A phenylalanine at the very end of the target chain gives this site a prominent aromatic ring, next to a largely hydrophobic helical surface and a stretch rich in acidic residues. The target is ribonuclease Z from Lutibacter sp., possibly just one domain of it, and the binder is a 119-residue nanobody. All structures and outcomes here are predictions from a structural model, plausible but untested by experiment.

Target sequence: MKITKTDNYLLIKPNGGSITEFVEKLIKEEKLIKENNLILDISEKFNTDFLNLNVFLPLNKQHKQNGTSFVIIFNNAFEEDLLDELDIVPTLTEAIDIIEMDNISRDLGF

Starting nanobody: EVQLQESGGGLVQAGGSLRLSCAASGRTFSIFMYGWFRQAPGKEREFVAEIKRSTGGTYYADSVKGRFTISRDNAKNTVYLQMNSLKPEDTAVYYCAALVKLEPPKVYWGQGTQVTVSS

Predicted starting complex, target first:
Amino acid sequence: MKITKTDNYLLIKPNGGSITEFVEKLIKEEKLIKENNLILDISEKFNTDFLNLNVFLPLNKQHKQNGTSFVIIFNNAFEEDLLDELDIVPTLTEAIDIIEMDNISRDLGF
Amino acid sequence: EVQLQESGGGLVQAGGSLRLSCAASGRTFSIFMYGWFRQAPGKEREFVAEIKRSTGGTYYADSVKGRFTISRDNAKNTVYLQMNSLKPEDTAVYYCAALVKLEPPKVYWGQGTQVTVSS
Repeated sequence: MKITKTDNYLLIKPNGGSITEFVEKLIKEEKLIKENNLILDISEKFNTDFLNLNVFLPLNKQHKQNGTSFVIIFNNAFEEDLLDELDIVPTLTEAIDIIEMDNISRDLGF
Repeated sequence: EVQLQESGGGLVQAGGSLRLSCAASGRTFSIFMYGWFRQAPGKEREFVAEIKRSTGGTYYADSVKGRFTISRDNAKNTVYLQMNSLKPEDTAVYYCAALVKLEPPKVYWGQGTQVTVSS
């Protein structure tokens, strides 16, 4: 997987293998990943409707417990009940906006 | 400006349910996040639940997980709190809040609705 570090988030892209293999790699790096705001851009490699995004729920929960943001870039169809759990947006610009507003919201008591 | 109006509070027996509503008006497309907070007599206001307007992402205080559900209807500019398995400890004034994307960002509050849970 490819990791791009910025001052405000890690951008992570899968570069091969299955979605399950990608999640396994993320879990191996869990301490580094969960201490940072995270943007997963999976739209390029996993560009199919109804990809199983449920695999990300455990990592999302860990980020919420740590007070860091977890945002997925995905622009294909997905199960709508995931909207109650995951921040899913179609573009990097929208993902960055979520990160910035999340930082502000934590400062304001949300 | 954003205005928030809560409704749905009342008196309910322990184990019962209530559904709170909060209608938003004004610059509602600028709302980033809705929240529910509560304040019991003699205590500080505490966070209950939140939902992002655009993504629907949610988060809950530990004390209400599994019992309360936040939801929103963006077509009606309304956020809801479904409260199930209510306990006397849930007795409080419940406040709707909205974090609005202004420069600088600002939180708007409703006037509150009383929830009383009797044993």

Residues are numbered sequentially along each chain, without an antibody scheme. At the start, the nanobody's Met33, Phe37, Leu99 and Val107 surround that terminal ring, the target's Phe110, while CDR2 runs past the target's Asp84 and Asp87. Each round mutates the baseline, the best nanobody so far.

Round 1 tries G56T in CDR2, and the predicted effect is negative. Gly56 only grazes the target's Leu83 and Asp84, yet with threonine the model cannot place the nanobody reliably. A side chain that branches close to the backbone may be awkward in this loop. Glycine stays.

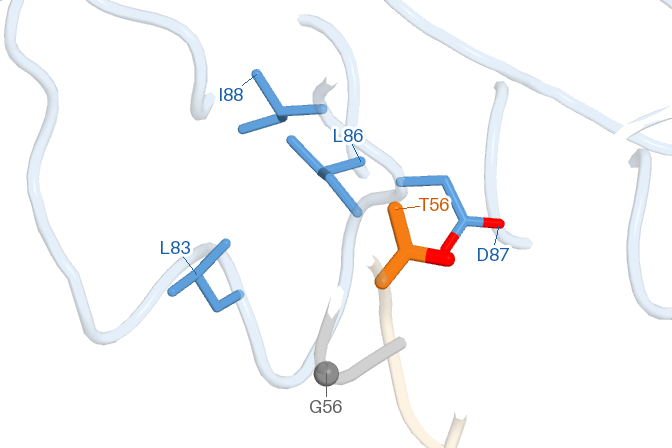
G56T overlaid on the earlier pose near the target's Leu83, Leu86, Asp87 and Ile88, with the old side chain gray, the new one orange and target residues blue. These views use one predicted model apiece and draw its polar contacts as dashes; the text goes by what most predictions agree on, which may be fewer bonds.

Round 2 pairs R53W in CDR2 with K106E in CDR3 and comes out behind in the prediction. Neither original residue has a lasting contact with the target, so the contacts do not explain why the pose becomes uncertain. Trading two positive charges for a ring and an acid might be unfavorable near an acidic surface. Both mutations are dropped.

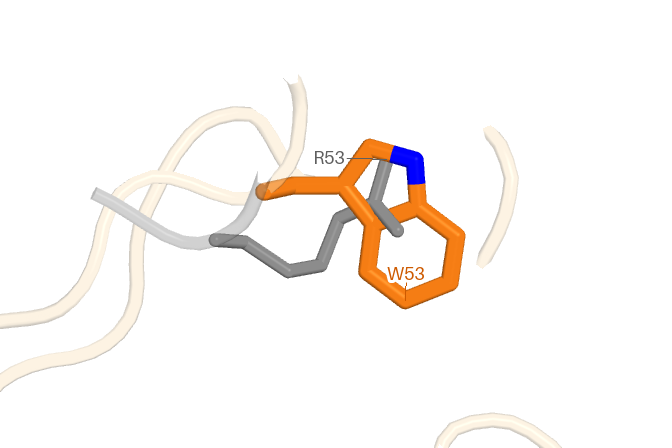
R53W, with no target residue near enough to be drawn.

In round 3, L99F in CDR3 has a strongly negative predicted effect. Leu99 nestles among the target's Met101, Ser105 and Phe110, and the variant has no dependable pose. Phenylalanine is also hydrophobic, but its broad, rigid ring probably does not fit the space that leucine fills.

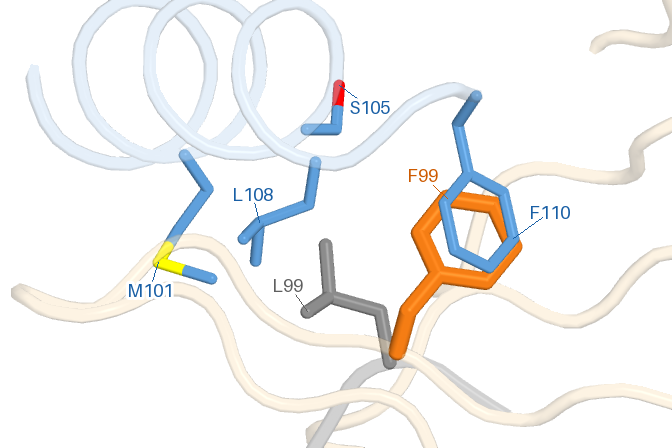
L99F overlaid on the earlier pose, among the target's Met101, Ser105, Leu108 and Phe110.

G35L, in CDR1, comes out behind in the prediction for round 4. Gly35 lies at the edge of contact with the target's Phe110, and leucine leaves the complex without a convincing arrangement. The lack of a side chain here may be what makes room for the target's ring.

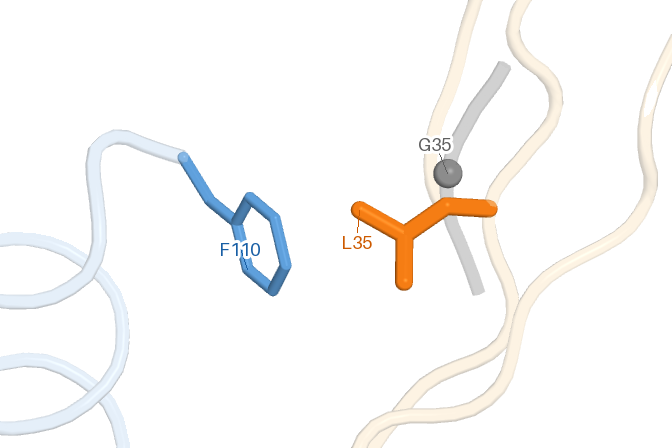
G35L beside the target's Phe110.

Round 5 combines F32M in CDR1 with L99F and falls far behind in the prediction. Phe32 normally rests against the target's Ile98 and Met101, so both mutations alter contacts with the same helix, and no reliable pose emerges. Since L99F alone is already costly, this says little about methionine at position 32.

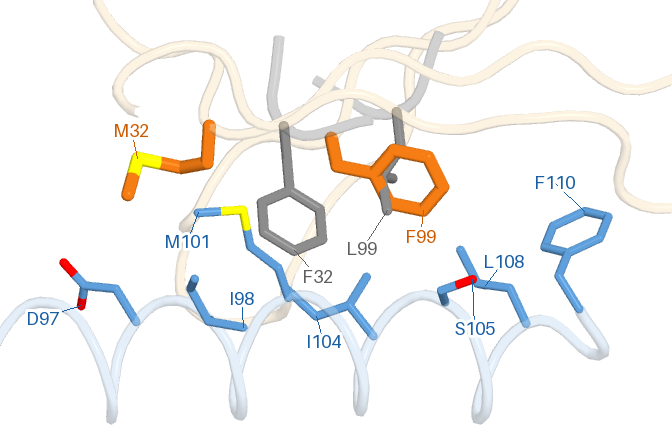
F32M and L99F, with the target's Ile98, Met101, Ile104, Ser105 and Phe110 among the residues shown.

For E50R in round 6, the predicted effect is neutral. Glu50, in CDR2, only brushes the target's Phe110, whereas arginine lies against it. Meanwhile, the nanobody's Lys52 loses its contact with the target's Ile98, so the gain and loss may cancel. The starting design remains the baseline.

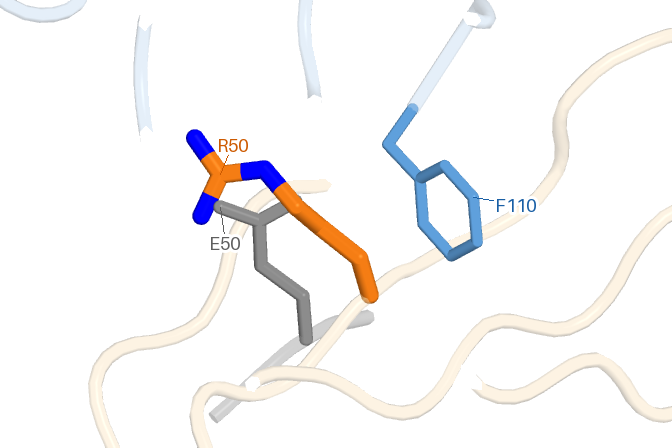
E50R next to the target's Phe110.

Round 7 brings M33K, S54L and K101R, one in each CDR, and the predicted effect is positive. Like methionine, Lys33 lies against the target's Phe110, but it adds a hydrogen bond to the target's Ser105. Lysine suits such a spot because it carries a polar tip on a hydrocarbon stem. Arg101 keeps the lysine's salt bridge to the target's Asp97 and its contact with Met101. Position 54 makes no consistent contact before or after, and the nanobody's Lys52 slips off the target's Ile98.

The new hydrogen bond is a plausible source of the gain, though no mutation is tested alone. All three enter the baseline.

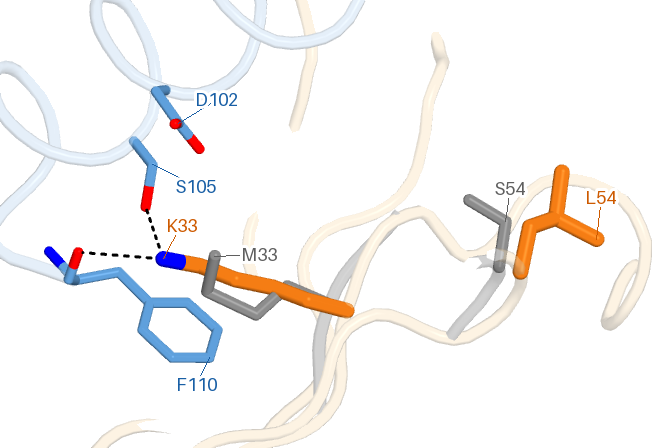
M33K and S54L, shown with the target's Asp102, Ser105 and Phe110.

With G56P and L99A, round 8 comes out far behind in the prediction. Proline constrains the backbone where Gly56 skirts the target's Leu83 and Asp84, and alanine removes most of the side chain that meets the target's Met101, Ser105 and Phe110. Either could account for the failure to find a trustworthy pose, and neither is kept.

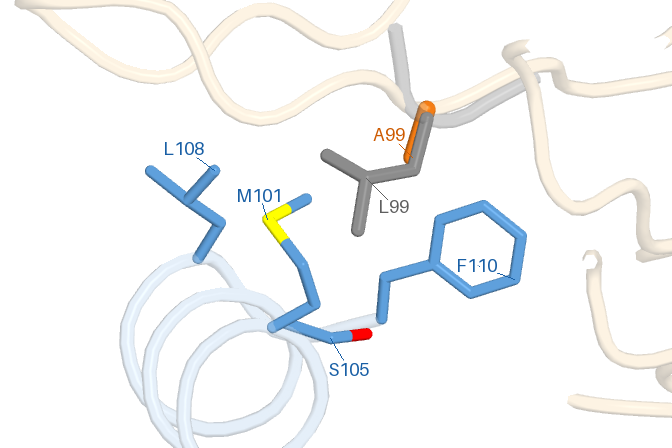
L99A overlaid on the earlier pose, near the target's Met101, Ser105, Leu108 and Phe110.

Round 9 tests G56S, which comes out level in the prediction. Where glycine has only faint contacts, serine touches the target's Asp81 and hydrogen-bonds to the backbone of its Leu86. A small, unbranched residue seems to be tolerated where threonine is not, but the added contacts bring no clear benefit, so Gly56 is retained.

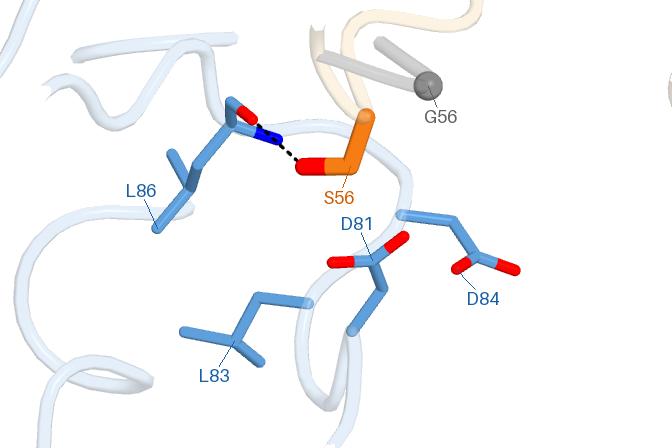
G56S with the target's Asp81, Leu83, Asp84 and Leu86.

The predicted effect of G35F, K52Y and G56Y together, in round 10, is strongly negative. Lys52 forms salt bridges with the target's Asp87 and Asp102, despite lying near the like charge of its Lys64, and tyrosine cannot reproduce them. The other two mutations put large rings in place of glycines close to the target. The pose becomes unreliable, and with three plausible causes, none can be singled out.

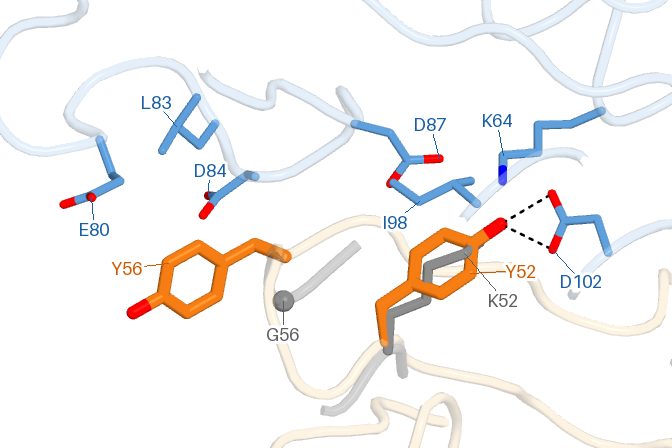
K52Y and G56Y, with target residues including Lys64, Leu83, Asp84, Asp87 and Asp102.

Round 11 introduces R53V and P105A and comes out ahead in the prediction. Position 53 stays clear of the target with either residue. In CDR3, Pro105 sits against the target's Met101 and Ile104, while alanine only skims Ile104 and Leu108.

The new contacts appear elsewhere: the nanobody's Leu54 now meets the target's Ile98, and its Thr55 settles against the target's Asp87. The pair may let CDR2 seat more closely, a reminder to look beyond the mutated side chains. Both are carried forward.

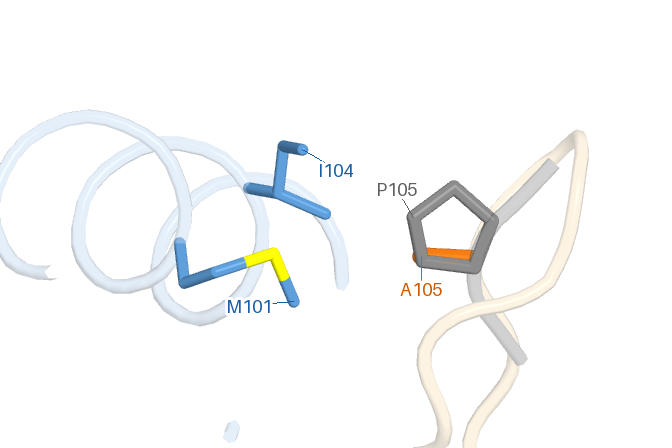
P105A beside the target's Met101 and Ile104.

Round 12 applies G56S to this new baseline, and the prediction is essentially unchanged. Serine, like glycine, now has only a glancing contact with the target's Asp84. The hydrogen bond it made in round 9 is absent, which suggests that bond depends on the exact seating of the loop. Glycine stays.

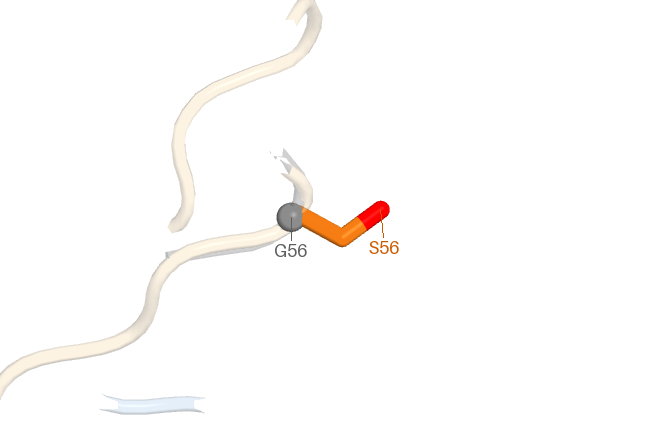
G56S, with no target residue within drawing distance.

In round 13 the mutation is G57S, and its predicted effect is positive. By this point Gly57 lies only loosely alongside the target's Asp84, Leu86 and Asp87. Serine donates a hydrogen bond to Asp87, which the nanobody's Lys52 and Thr55 already engage. A carboxylate can accept several hydrogen bonds, and a short hydroxyl side chain supplies one with little added bulk, the likely reason for the gain. Ser57 joins the baseline.

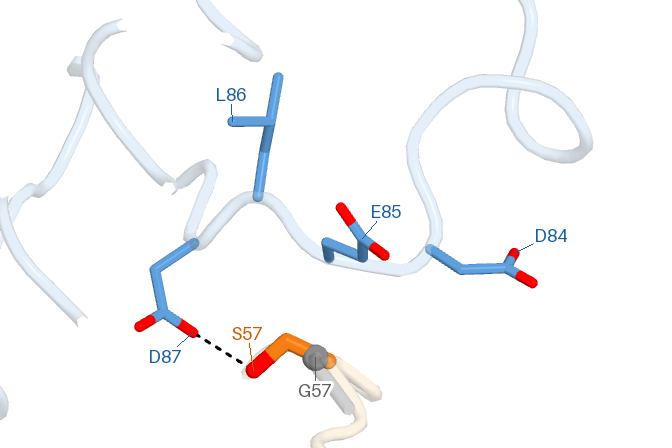
G57S alongside the target's Asp84, Glu85, Leu86 and Asp87.

Round 14 couples E50Q with S57G and lands far behind in the prediction. Returning to glycine removes the hydrogen bond to the target's Asp87, while Gln50, like glutamate, hardly reaches the target's Phe110. The nanobody's Thr55 gains contact with the target's Ile98, and its Thr58 a hydrogen bond to the target's Asp84 backbone, without making up the loss. Undoing round 13 presumably explains part of the drop; any share due to E50Q is not apparent from its contacts. The baseline holds.

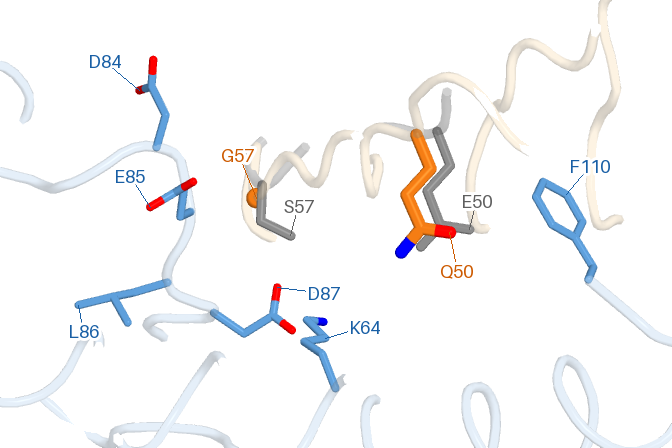
S57G and E50Q, with target residues including Asp84, Leu86, Asp87 and Phe110.

K52P and L54F, in round 15, have a large negative predicted effect. Proline gives up the salt bridges to the target's Asp87 and Asp102, and phenylalanine loses the contacts Leu54 makes with the target's Glu94 and Ile98. The nanobody's Thr55 also leaves the target's Asp87 for Ile98.

CDR1 adjusts too: Phe32 shifts from the target's Ile98 to Ile104, and Lys33 picks up a salt bridge to the target's Asp102. That apparently cannot replace the CDR2 network, although the two mutations cannot be judged separately. Both are discarded.

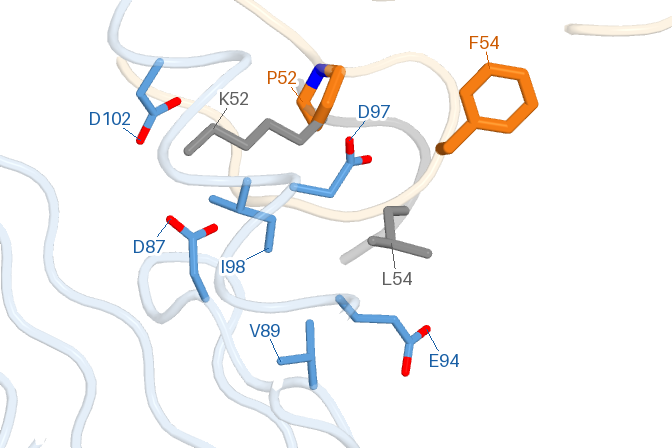
K52P and L54F, with the target's Asp87, Glu94, Ile98 and Asp102 among the residues shown.

Round 16 tries K33Y, which comes out far behind in the prediction. Lys33 lies against the target's Phe110 and hydrogen-bonds to that residue's backbone and to Ser105. Tyrosine loses those bonds but touches the target's Met101, Asp102, Ser105 and Phe110 and hydrogen-bonds to both the side chain and backbone of Asp102. The nanobody's Thr55 also reaches the target's Ile98.

More contacts, then, need not mean a better design. They do not explain this loss, though a slender, flexible side chain may fit here better than a ring, and lysine's charge may suit the end of the target chain. Lysine stays.

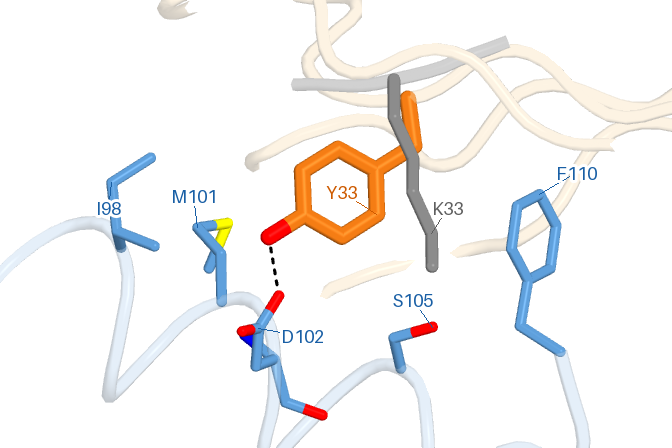
K33Y among the target's Ile98, Met101, Asp102, Ser105 and Phe110.

The best design overall is the round 13 baseline, carrying M33K, R53V, S54L, G57S, K101R and P105A. It comes out far ahead of the start in the prediction, with a confidently modelled interface.

Final nanobody: EVQLQESGGGLVQAGGSLRLSCAASGRTFSIFKYGWFRQAPGKEREFVAEIKVLTGSTYYADSVKGRFTISRDNAKNTVYLQMNSLKPEDTAVYYCAALVRLEPAKVYWGQGTQVTVSS

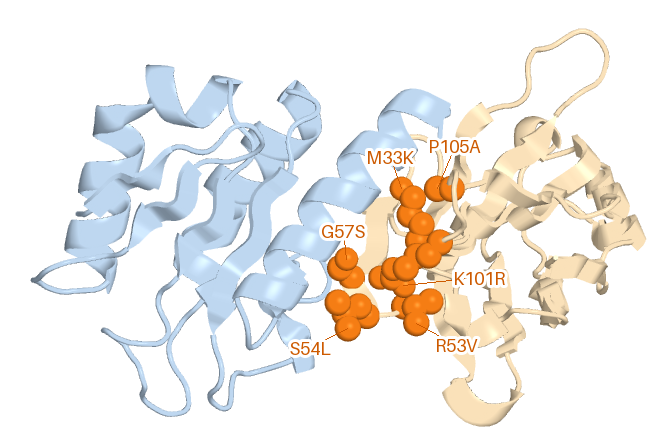
The final complex, with the target pale blue, the nanobody pale orange and the side chains that differ from the start as orange spheres.

Around the target's Phe110, the predictions favor a close-fitting hydrophobic pocket, formed by the nanobody's Phe37, Ala97, Leu99 and Val107, with Gly35 left small. Lys33 completes it with a flexible stem and a hydrogen-bonding tip. Along the target's helix, the favored design sets Phe32 and Leu54 against the target's Ile98 and keeps a positive side chain at nanobody position 101 for the target's Asp97.

At the target's Asp87, the predictions favor a cluster of polar partners from CDR2: Lys52, which also pairs with the target's Asp102, and the small hydrogen-bond donors Thr55 and Ser57. Nearby, the nanobody's Thr58 bonds backbone to backbone with the target's Asp84, and its Tyr59 rests on the target's Lys64. They argue against aromatic rings at nanobody positions 33 and 99, added bulk at 35, anything larger than serine at 56 and, on the weaker evidence of combined mutations, giving up the positive charge at 52.